Mutating an antibody Fv against an archaeal winged helix-turn-helix protein

The most distinctive residue of this site was a glutamate on a beta strand, which offered the starting antibody both a backbone to pair with and an acidic side chain. It belonged to an archaeal winged helix-turn-helix domain-containing protein. All structures and binding effects below came from computation, not measurement.

Target sequence: MGQAEVVNFLKKCEKPVTRKEIADGLNWDPIRVSRLLKDLLKGKDIDFIEHQRDEASKLVGYVLLRRTRFFFLVEGYGD

Starting Fv: VH: EVQLVQSGGDLVQPGGSLRLSCAVSGFKVKKRAMTWVRQAPGRGLEWVSLIFPLGVTYYADSVKGRFTISRDNSKNTLYLQMNSLRVEDTAVYYCARIPRYRGTDGKHAYWGQGTLVTVSS VL: DIQMTQSPSALSASVGDRVTITCQASQDIDSYLNWYQQKPGKAPKLLIYDASSLQTGVPSRFSGGGSGTDFTFTISSLQPEDIATYYCHQTYSLPFTFGQGTKVELK

Backbone model:
Amino acid sequence: MGQAEVVNFLKKCEKPVTRKEIADGLNWDPIRVSRLLKDLLKGKDIDFIEHQRDEASKLVGYVLLRRTRFFFLVEGYGD
Amino acid sequence: EVQLVQSGGDLVQPGGSLRLSCAVSGFKVKKRAMTWVRQAPGRGLEWVSLIFPLGVTYYADSVKGRFTISRDNSKNTLYLQMNSLRVEDTAVYYCARIPRYRGTDGKHAYWGQGTLVTVSS
Amino acid sequence: DIQMTQSPSALSASVGDRVTITCQASQDIDSYLNWYQQKPGKAPKLLIYDASSLQTGVPSRFSGGGSGTDFTFTISSLQPEDIATYYCHQTYSLPFTFGQGTKVELK
């Protein structure tokens, strides 16, 4: 329950996005999104790339406190 | 059989421009993250730029604002447009597909043959 | 930026020797670490990906281990064709940094 909605959200994204951006976009509790991301990573449906704090802050447009993961669908998802 | 065939290296003056090309066969550049890495003569490897399948790009601070990574998916070719070249940009430039974390094609690593860019008066 | 520090910077060893190279990351990179071999005038060649996974076609004398910040690369029995410079490379956090390299020479 919820994995398909996260995947559909990521399909519409033009760039990798943070957990917060996913949670805000779906209007869901961040804890639920975190669990779904963990499951999707384990299933190899999604991947992430990390940015250091300053660059991550520039990418999201507000100050982040630490290095931050940005999520996206694996290459060839649905194949 | 995968091949990455590079071209476009030259001797240029400081402030000049150059476009490097990387013609790819054996996989689609639009479906894979692609990277430029450089190596100054006698020095170590330095990551330069990355383009994602979605077209999002990333750059090392040393080249940000001066270099542009791009691709032409119809020609299956990766490019690096280098503007405002400096002496410290002198290096062999490699295009590559580099493995990332286990959720992707971790064992697929391919490098071009390298192309020399010399920036000198 | 995540700094990758290799040790040693250079070494000399005899054919048949066990060679160990270490790589330390300044921040946790999980297992997002690759090992490359590079010979003069050639592109780097991937030997190990994901810290410990042997690339297809790479001899079993090469191995890698570790996670987090501390990684090792081992050649169990050095061969003449293993003379090269070896680089670790993290692909966890942008910018994707390389170690400074370790030059391996015959004694």
């Amino acid at each position: 329950m919820g994995q398909a909605e996260v995947v559909n959200f990521l399909k519409k994204c033009e760039k990798p996005v943070t957990r917060k951006e996913i949670a805000d976009g779906l209007n869901w509790d961040p804890i639920r999104v975190s669990r779904l991301l963990k499951d999707l990573l384990k299933g190899k449906d999604i991947d992430f790339i990390e940015h250091q704090r300053d660059e991550a802050s520039k990418l999201v447009g507000y100050v982040l406190l630490r290095r931050t993961r940005f999520f996206f669908l694996v290459e060839g998802y649905g194949d | 059989e995968v091949q990455l065939v590079q071209s476009g290296g030259d001797l240029v003056q400081p402030g000049g421009s150059l476009r490097l090309s990387c013609a790819v066969s054996g996989f689609k550049v639009k479906k894979r993250a692609m990277t430029w890495v450089r190596q100054a003569p006698g020095r170590g490897l330095e990551w330069v730029s990355l383009i994602f399948p979605l077209g999002v790009t990333y750059y090392a601070d040393s080249v940000k604002g001066r270099f542009t990574i791009s691709r032409d998916n119809s020609k299956n070719t990766l490019y690096l447009q280098m503007n405002s070249l400096r002496v410290e940009d002198t290096a062999v430039y490699y295009c590559a597909r580099i493995p990332r974390y286990r959720g992707t094609d971790g064992k697929h690593a391919y490098w071009g043959q390298g192309t020399l860019v010399t920036v000198s008066s | 930026d995540i700094q990758m520090t290799q040790s040693p910077s250079a070494l000399s060893a005899s054919v048949g020797d066990r060679v160990t190279i270490t790589c330390q990351a300044s921040q946790d990179i999980d297992s997002y670490l690759n090992w490359y071999q590079q010979k003069p005038g050639k592109a780097p060649k991937l030997l190990i990906y994901d810290a410990s996974s042997l690339q297809t076609g790479v001899p079993s004398r090469f191995s890698g281990g570790g996670s987090g910040t501390d990684f090792t690369f081992t050649i169990s029995s050095l061969q003449p064709e293993d003379i090269a410079t070896y680089y670790c490379h993290q692909t966890y956090s942008l910018p994707f940094t390389f170690g400074q390299g370790t030059k391996v020479e015959l004694k």

HC and LC mark the binder's heavy and light chains, numbered sequentially rather than by an antibody scheme. Initially, LC Y92 and L94 paired with the backbone of that glutamate, target E50, while HC F52 lay against target P16, I49 and F72.

The predicted affinity of HC A33L/LC L94M came out ahead of the starting sequence. In CDR-H1, leucine kept alanine's backbone hydrogen bond to target E75 and was long enough to pack against it too. In CDR-L3, methionine retained the target E50 backbone bond and H51 contact but gave up I49. HC K31 also gained a salt bridge to target D79. Neither mutation was tested alone, and both entered the parent sequence, the best design so far.

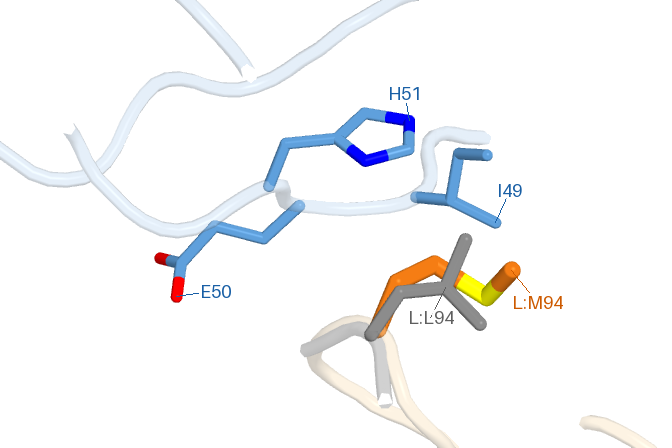
LC L94M beside target I49, E50 and H51, with the old side chain gray, the new one orange and target residues blue. Throughout, dashed lines are the polar contacts of just the one model drawn; the discussion ignores those that don't recur across predictions.

The mutant bearing HC G103R/H108N outperformed the parent sequence in predicted binding. In CDR-H3, glycine had grazed target D47, arginine found no lasting partner, and HC position 108 had none before or after. HC L33 even lost its bond to target E75, so the contacts did not explain the gain. Both mutations were kept.

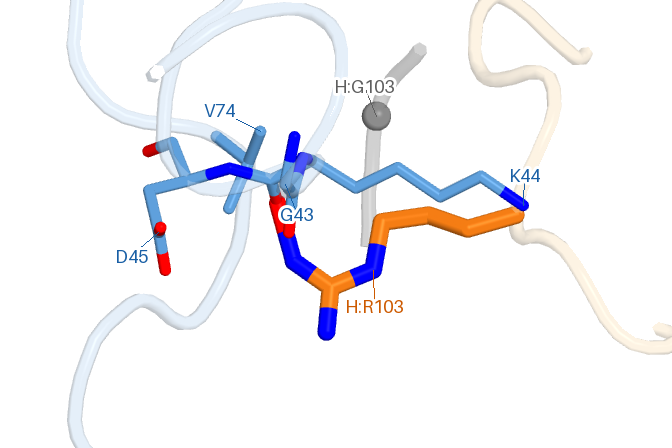
HC G103R near target G43, K44, D45 and V74, with the old binder overlaid on the new pose.

With HC K31E/L33F/Y58W, the binder was predicted to bind worse. In CDR-H2, tyrosine had rested against target I49, H51 and L59, whereas tryptophan kept only H51. In CDR-H1, phenylalanine preserved packing with target F72 and E75 and restored the backbone bond, but glutamate put a negative charge near E75. Repulsion or lost packing could have been responsible, and the parent sequence stayed.

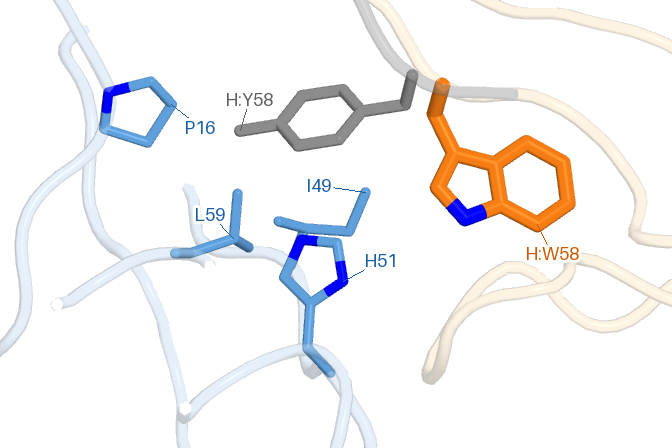
HC Y58W with target P16, I49, H51 and L59.

The computed affinity of HC Y58L/LC Q27H/LC S93N fell far behind the parent sequence. The mutant could not be placed reliably on the target, leaving its contacts unknown. It replaced the tyrosine on target I49, H51 and L59, the CDR-L1 glutamine bonded to target R67, and the CDR-L3 serine bonded to target E50 and Q52. Disturbing these together may have been too much, and none was kept.

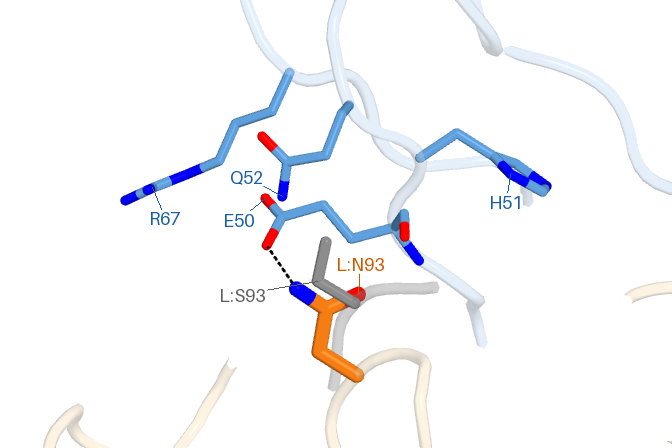
LC S93N with target E50, H51, Q52 and R67.

The binder carrying LC Y92R was predicted to outperform the parent sequence. Tyrosine had packed against target F48 and E50 and hydrogen bonded to R69 and the E50 backbone. Arginine kept the E50 packing and formed a salt bridge there, despite sitting near the positive target R67 and R69. Elsewhere, HC R103 bridged to target D47 and HC L50 met I49, while some contacts with target E75 and R67 dropped away. The new charge pairs plausibly outweighed the costs, and the mutation was carried forward.

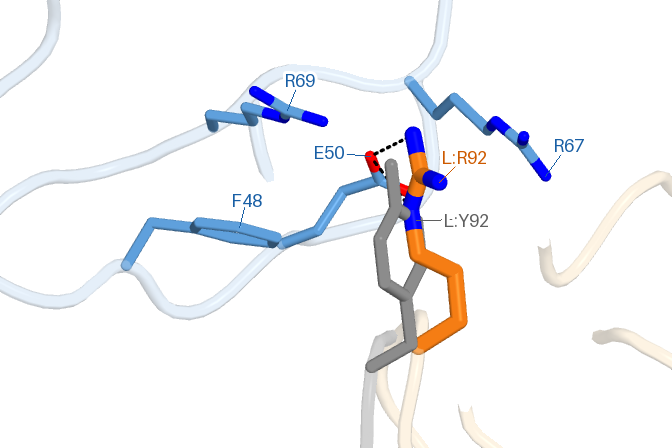
LC Y92R among target F48, E50, R67 and R69.

When HC R100I/LC S93T was made, modelled binding got worse. The CDR-H3 arginine had formed a salt bridge with target D47 and a hydrogen bond to the F48 backbone, neither possible for an isoleucine side chain. The bridges from HC R103 to target D47 and HC K64 to target E55 vanished too. Threonine touched more of the target than serine, bonding to E50 and R67, so the missing arginine seemed the likelier cause, though it was not isolated. Both were dropped.

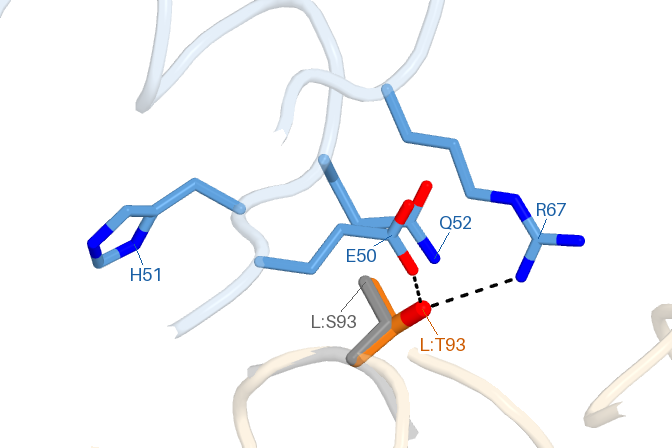
LC S93T beside target E50, H51, Q52 and R67.

The predicted affinity of HC T104V came out about even with the parent sequence. This CDR-H3 threonine only brushed target K44 and Y77, and the similarly sized valine made no stable contact. HC R32 and L33 picked up contacts with target E75 to no clear benefit, so threonine stayed.

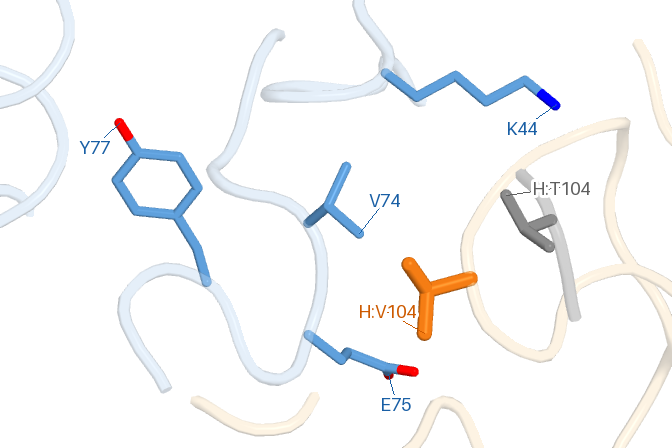
HC T104V near target K44, V74, E75 and Y77.

The mutant bearing HC V56I/R97K/D105I underperformed the parent sequence in the predictions. In CDR-H2, valine had packed against target K15, while the larger isoleucine only skimmed that loop. In CDR-H3, lysine lost arginine's faint contact with target D79, and the new isoleucine scarcely reached E75. These small changes singled out no culprit, and the mutant was set aside.

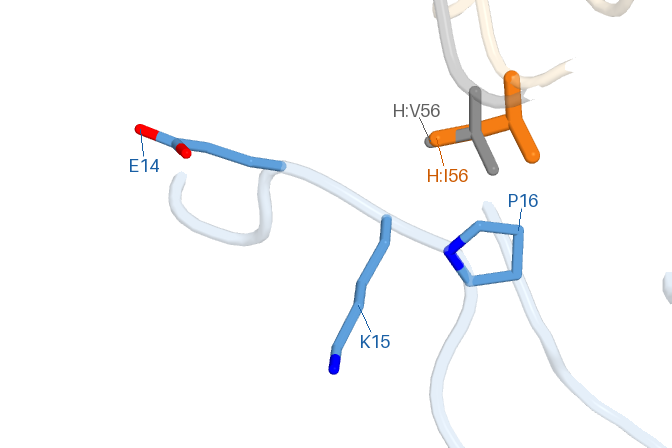
HC V56I beside target E14, K15 and P16.

With HC R32D, the binder was expected to bind about equally well. Reversing this CDR-H1 charge removed a salt bridge to target D79, and HC R103 and L50 lost their hold on target D47 and I49, while HC V56 gained P16. The D79 bridge was apparently dispensable, perhaps because exposed charge pairs compete with water. The parent sequence kept arginine.

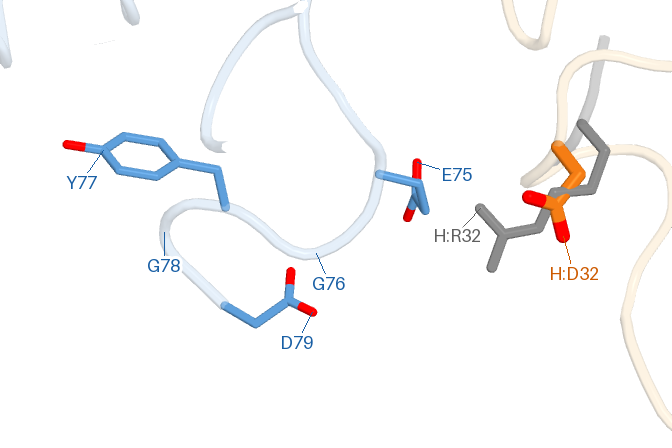
HC R32D alongside target E75 through D79.

Set against the parent sequence, the computed affinity of HC F52L/L54K came out ahead. In CDR-H2, leucine kept phenylalanine's contacts with target P16 and F72 and also reached I49, which HC L50 and LC F96 released. Lysine traded packing on target E14 for hydrogen bonds to the backbone of K11 and C13. Carbonyls at a helix end suit a positive side chain, although either mutation could have driven the gain. Both were adopted.

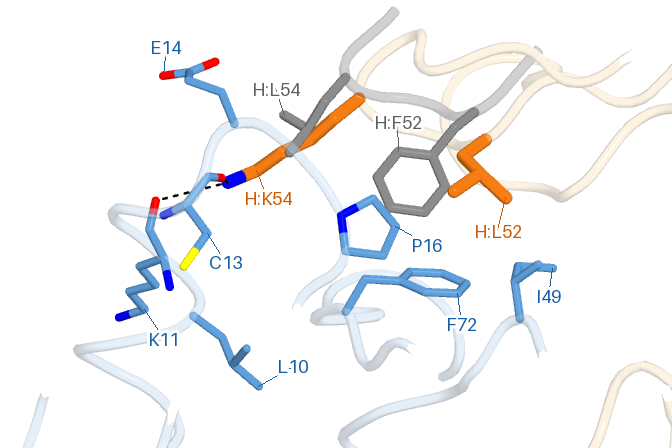
HC F52L/L54K with target K11, C13, E14, P16, I49 and F72.

The binder carrying LC S31N was predicted to perform like the parent sequence. Neither residue at this CDR-L1 position engaged the target. HC R32 lost its bonds to target G76 and D79, again suggesting that they mattered little. Serine was retained.

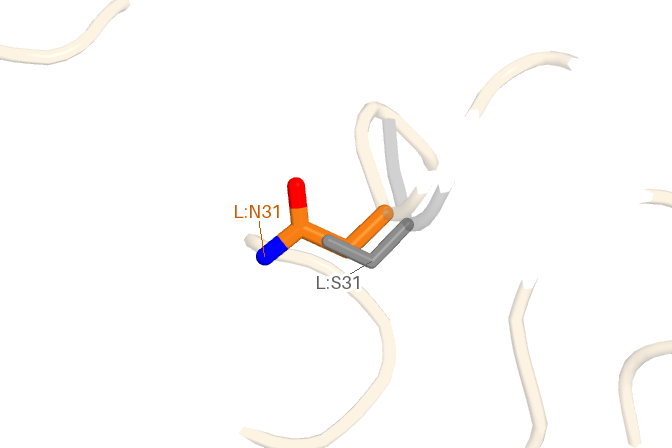
LC S31N, with no target residue close enough to draw.

When HC K31D/R32Y/Y101F was made, predicted binding stayed about the same. Both CDR-H1 positions lost their salt bridges to target D79 and kept only glancing contacts. In CDR-H3, phenylalanine settled against target K44 and D47, where tyrosine had made no lasting contact. The effects may have cancelled or all been small, and none of the mutations was kept.

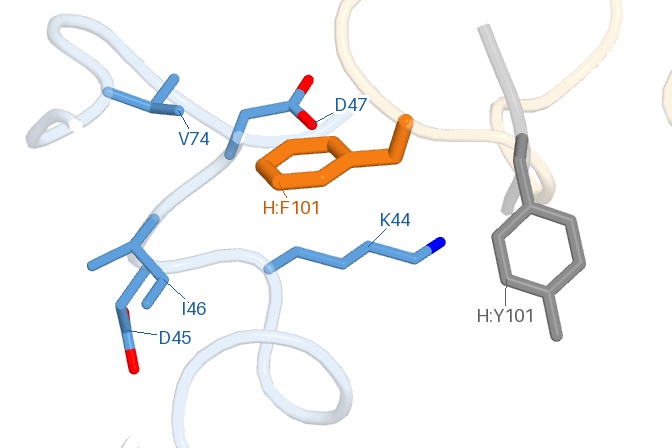
HC Y101F near target K44 through D47 and V74, with the old binder overlaid on the new pose.

The modelled affinity of HC K31D/P53Q came out roughly level with the parent sequence. The CDR-H2 proline had hardly reached target F72, and glutamine leaned on E75 instead. Aspartate gave up the bridge to target D79, and HC R32 let go of target G76, Y77 and D79. The new packing may have offset minor losses, and the parent sequence was unchanged.

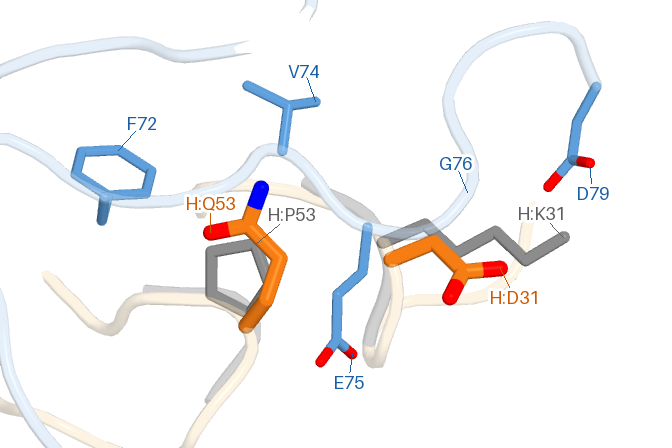
HC K31D/P53Q with target F72, V74, E75, G76 and D79.

The mutant bearing HC P53Q/HC V56T/LC Y32M beat the parent sequence in predicted binding. This time glutamine packed against target F72 and hydrogen bonded to the L73 backbone, which proline's side chain could not do. Threonine kept target P16 but not K15, and methionine took over tyrosine's place on target F48. CDR-H1 contacts also shifted from target G76 and Y77 toward E75. Since the previous HC P53Q mutant had brought no gain, any benefit from glutamine probably depended on context. All three were kept.

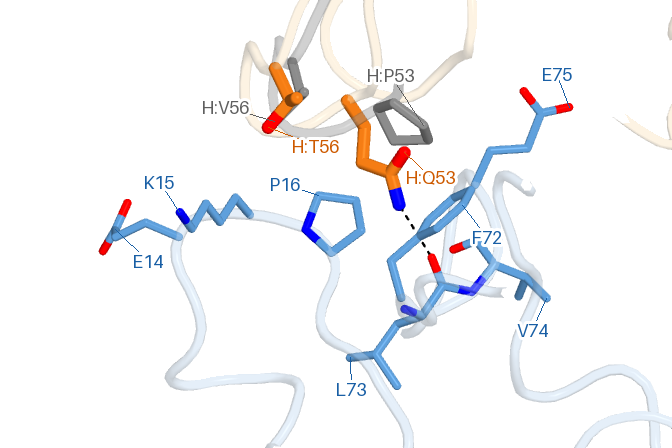
HC P53Q/V56T with target E14 through P16 and F72 through E75.

With HC R103I, the binder was predicted to bind about as well as the parent sequence. By now arginine lay against target K44 and V74 and bonded to the K44 backbone. Isoleucine merely grazed target E75, and HC R102 lost its backbone bond to target K44, suggesting that this loop contact added little. Arginine stayed.

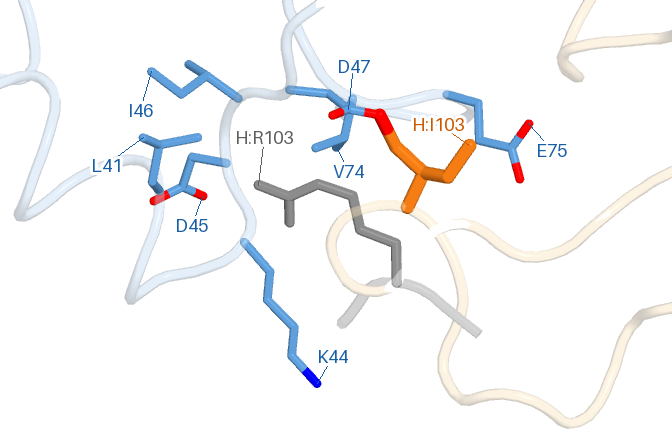
HC R103I near target K44, D47, V74 and E75.

The best design overall carried HC A33L/F52L/P53Q/L54K/V56T/G103R/H108N and LC Y32M/Y92R/L94M. Its predicted binding was far better than that of the start, with a confidently modelled interface.

Final Fv: VH: EVQLVQSGGDLVQPGGSLRLSCAVSGFKVKKRLMTWVRQAPGRGLEWVSLILQKGTTYYADSVKGRFTISRDNSKNTLYLQMNSLRVEDTAVYYCARIPRYRRTDGKNAYWGQGTLVTVSS VL: DIQMTQSPSALSASVGDRVTITCQASQDIDSMLNWYQQKPGKAPKLLIYDASSLQTGVPSRFSGGGSGTDFTFTISSLQPEDIATYYCHQTRSMPFTFGQGTKVELK

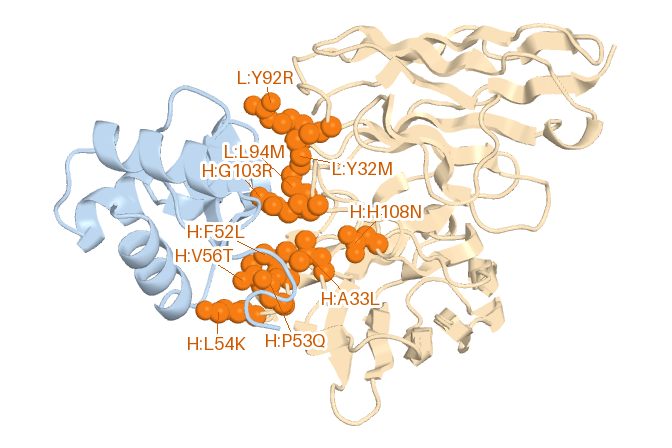
The final complex, with the target pale blue, the binder pale orange and side chains that differ from the start as orange spheres.

Taken together, the predictions favored a binder anchored along the target strand from D47 to H51. That meant arginine at HC 100 for target D47, arginine at LC 92 for target E50, a small hydrogen-bonding serine at LC 93, backbone pairing from LC 94, and tyrosine at HC 58 over target I49 and H51. Beside the strand, they favored leucines at HC 33 and 52 around target F72, with lysine at HC 54 and glutamine at HC 53 bonding to target backbone, though these were only tested in combinations.

The things to avoid, also judged from combined mutations, were a hydrophobic replacement for HC R100, exchanges at HC Y58 or LC S93, and possibly extra bulk at HC 56. The predictions were more forgiving at the rim, where contacts with target D79 and K44 could be lost with little change in expected binding.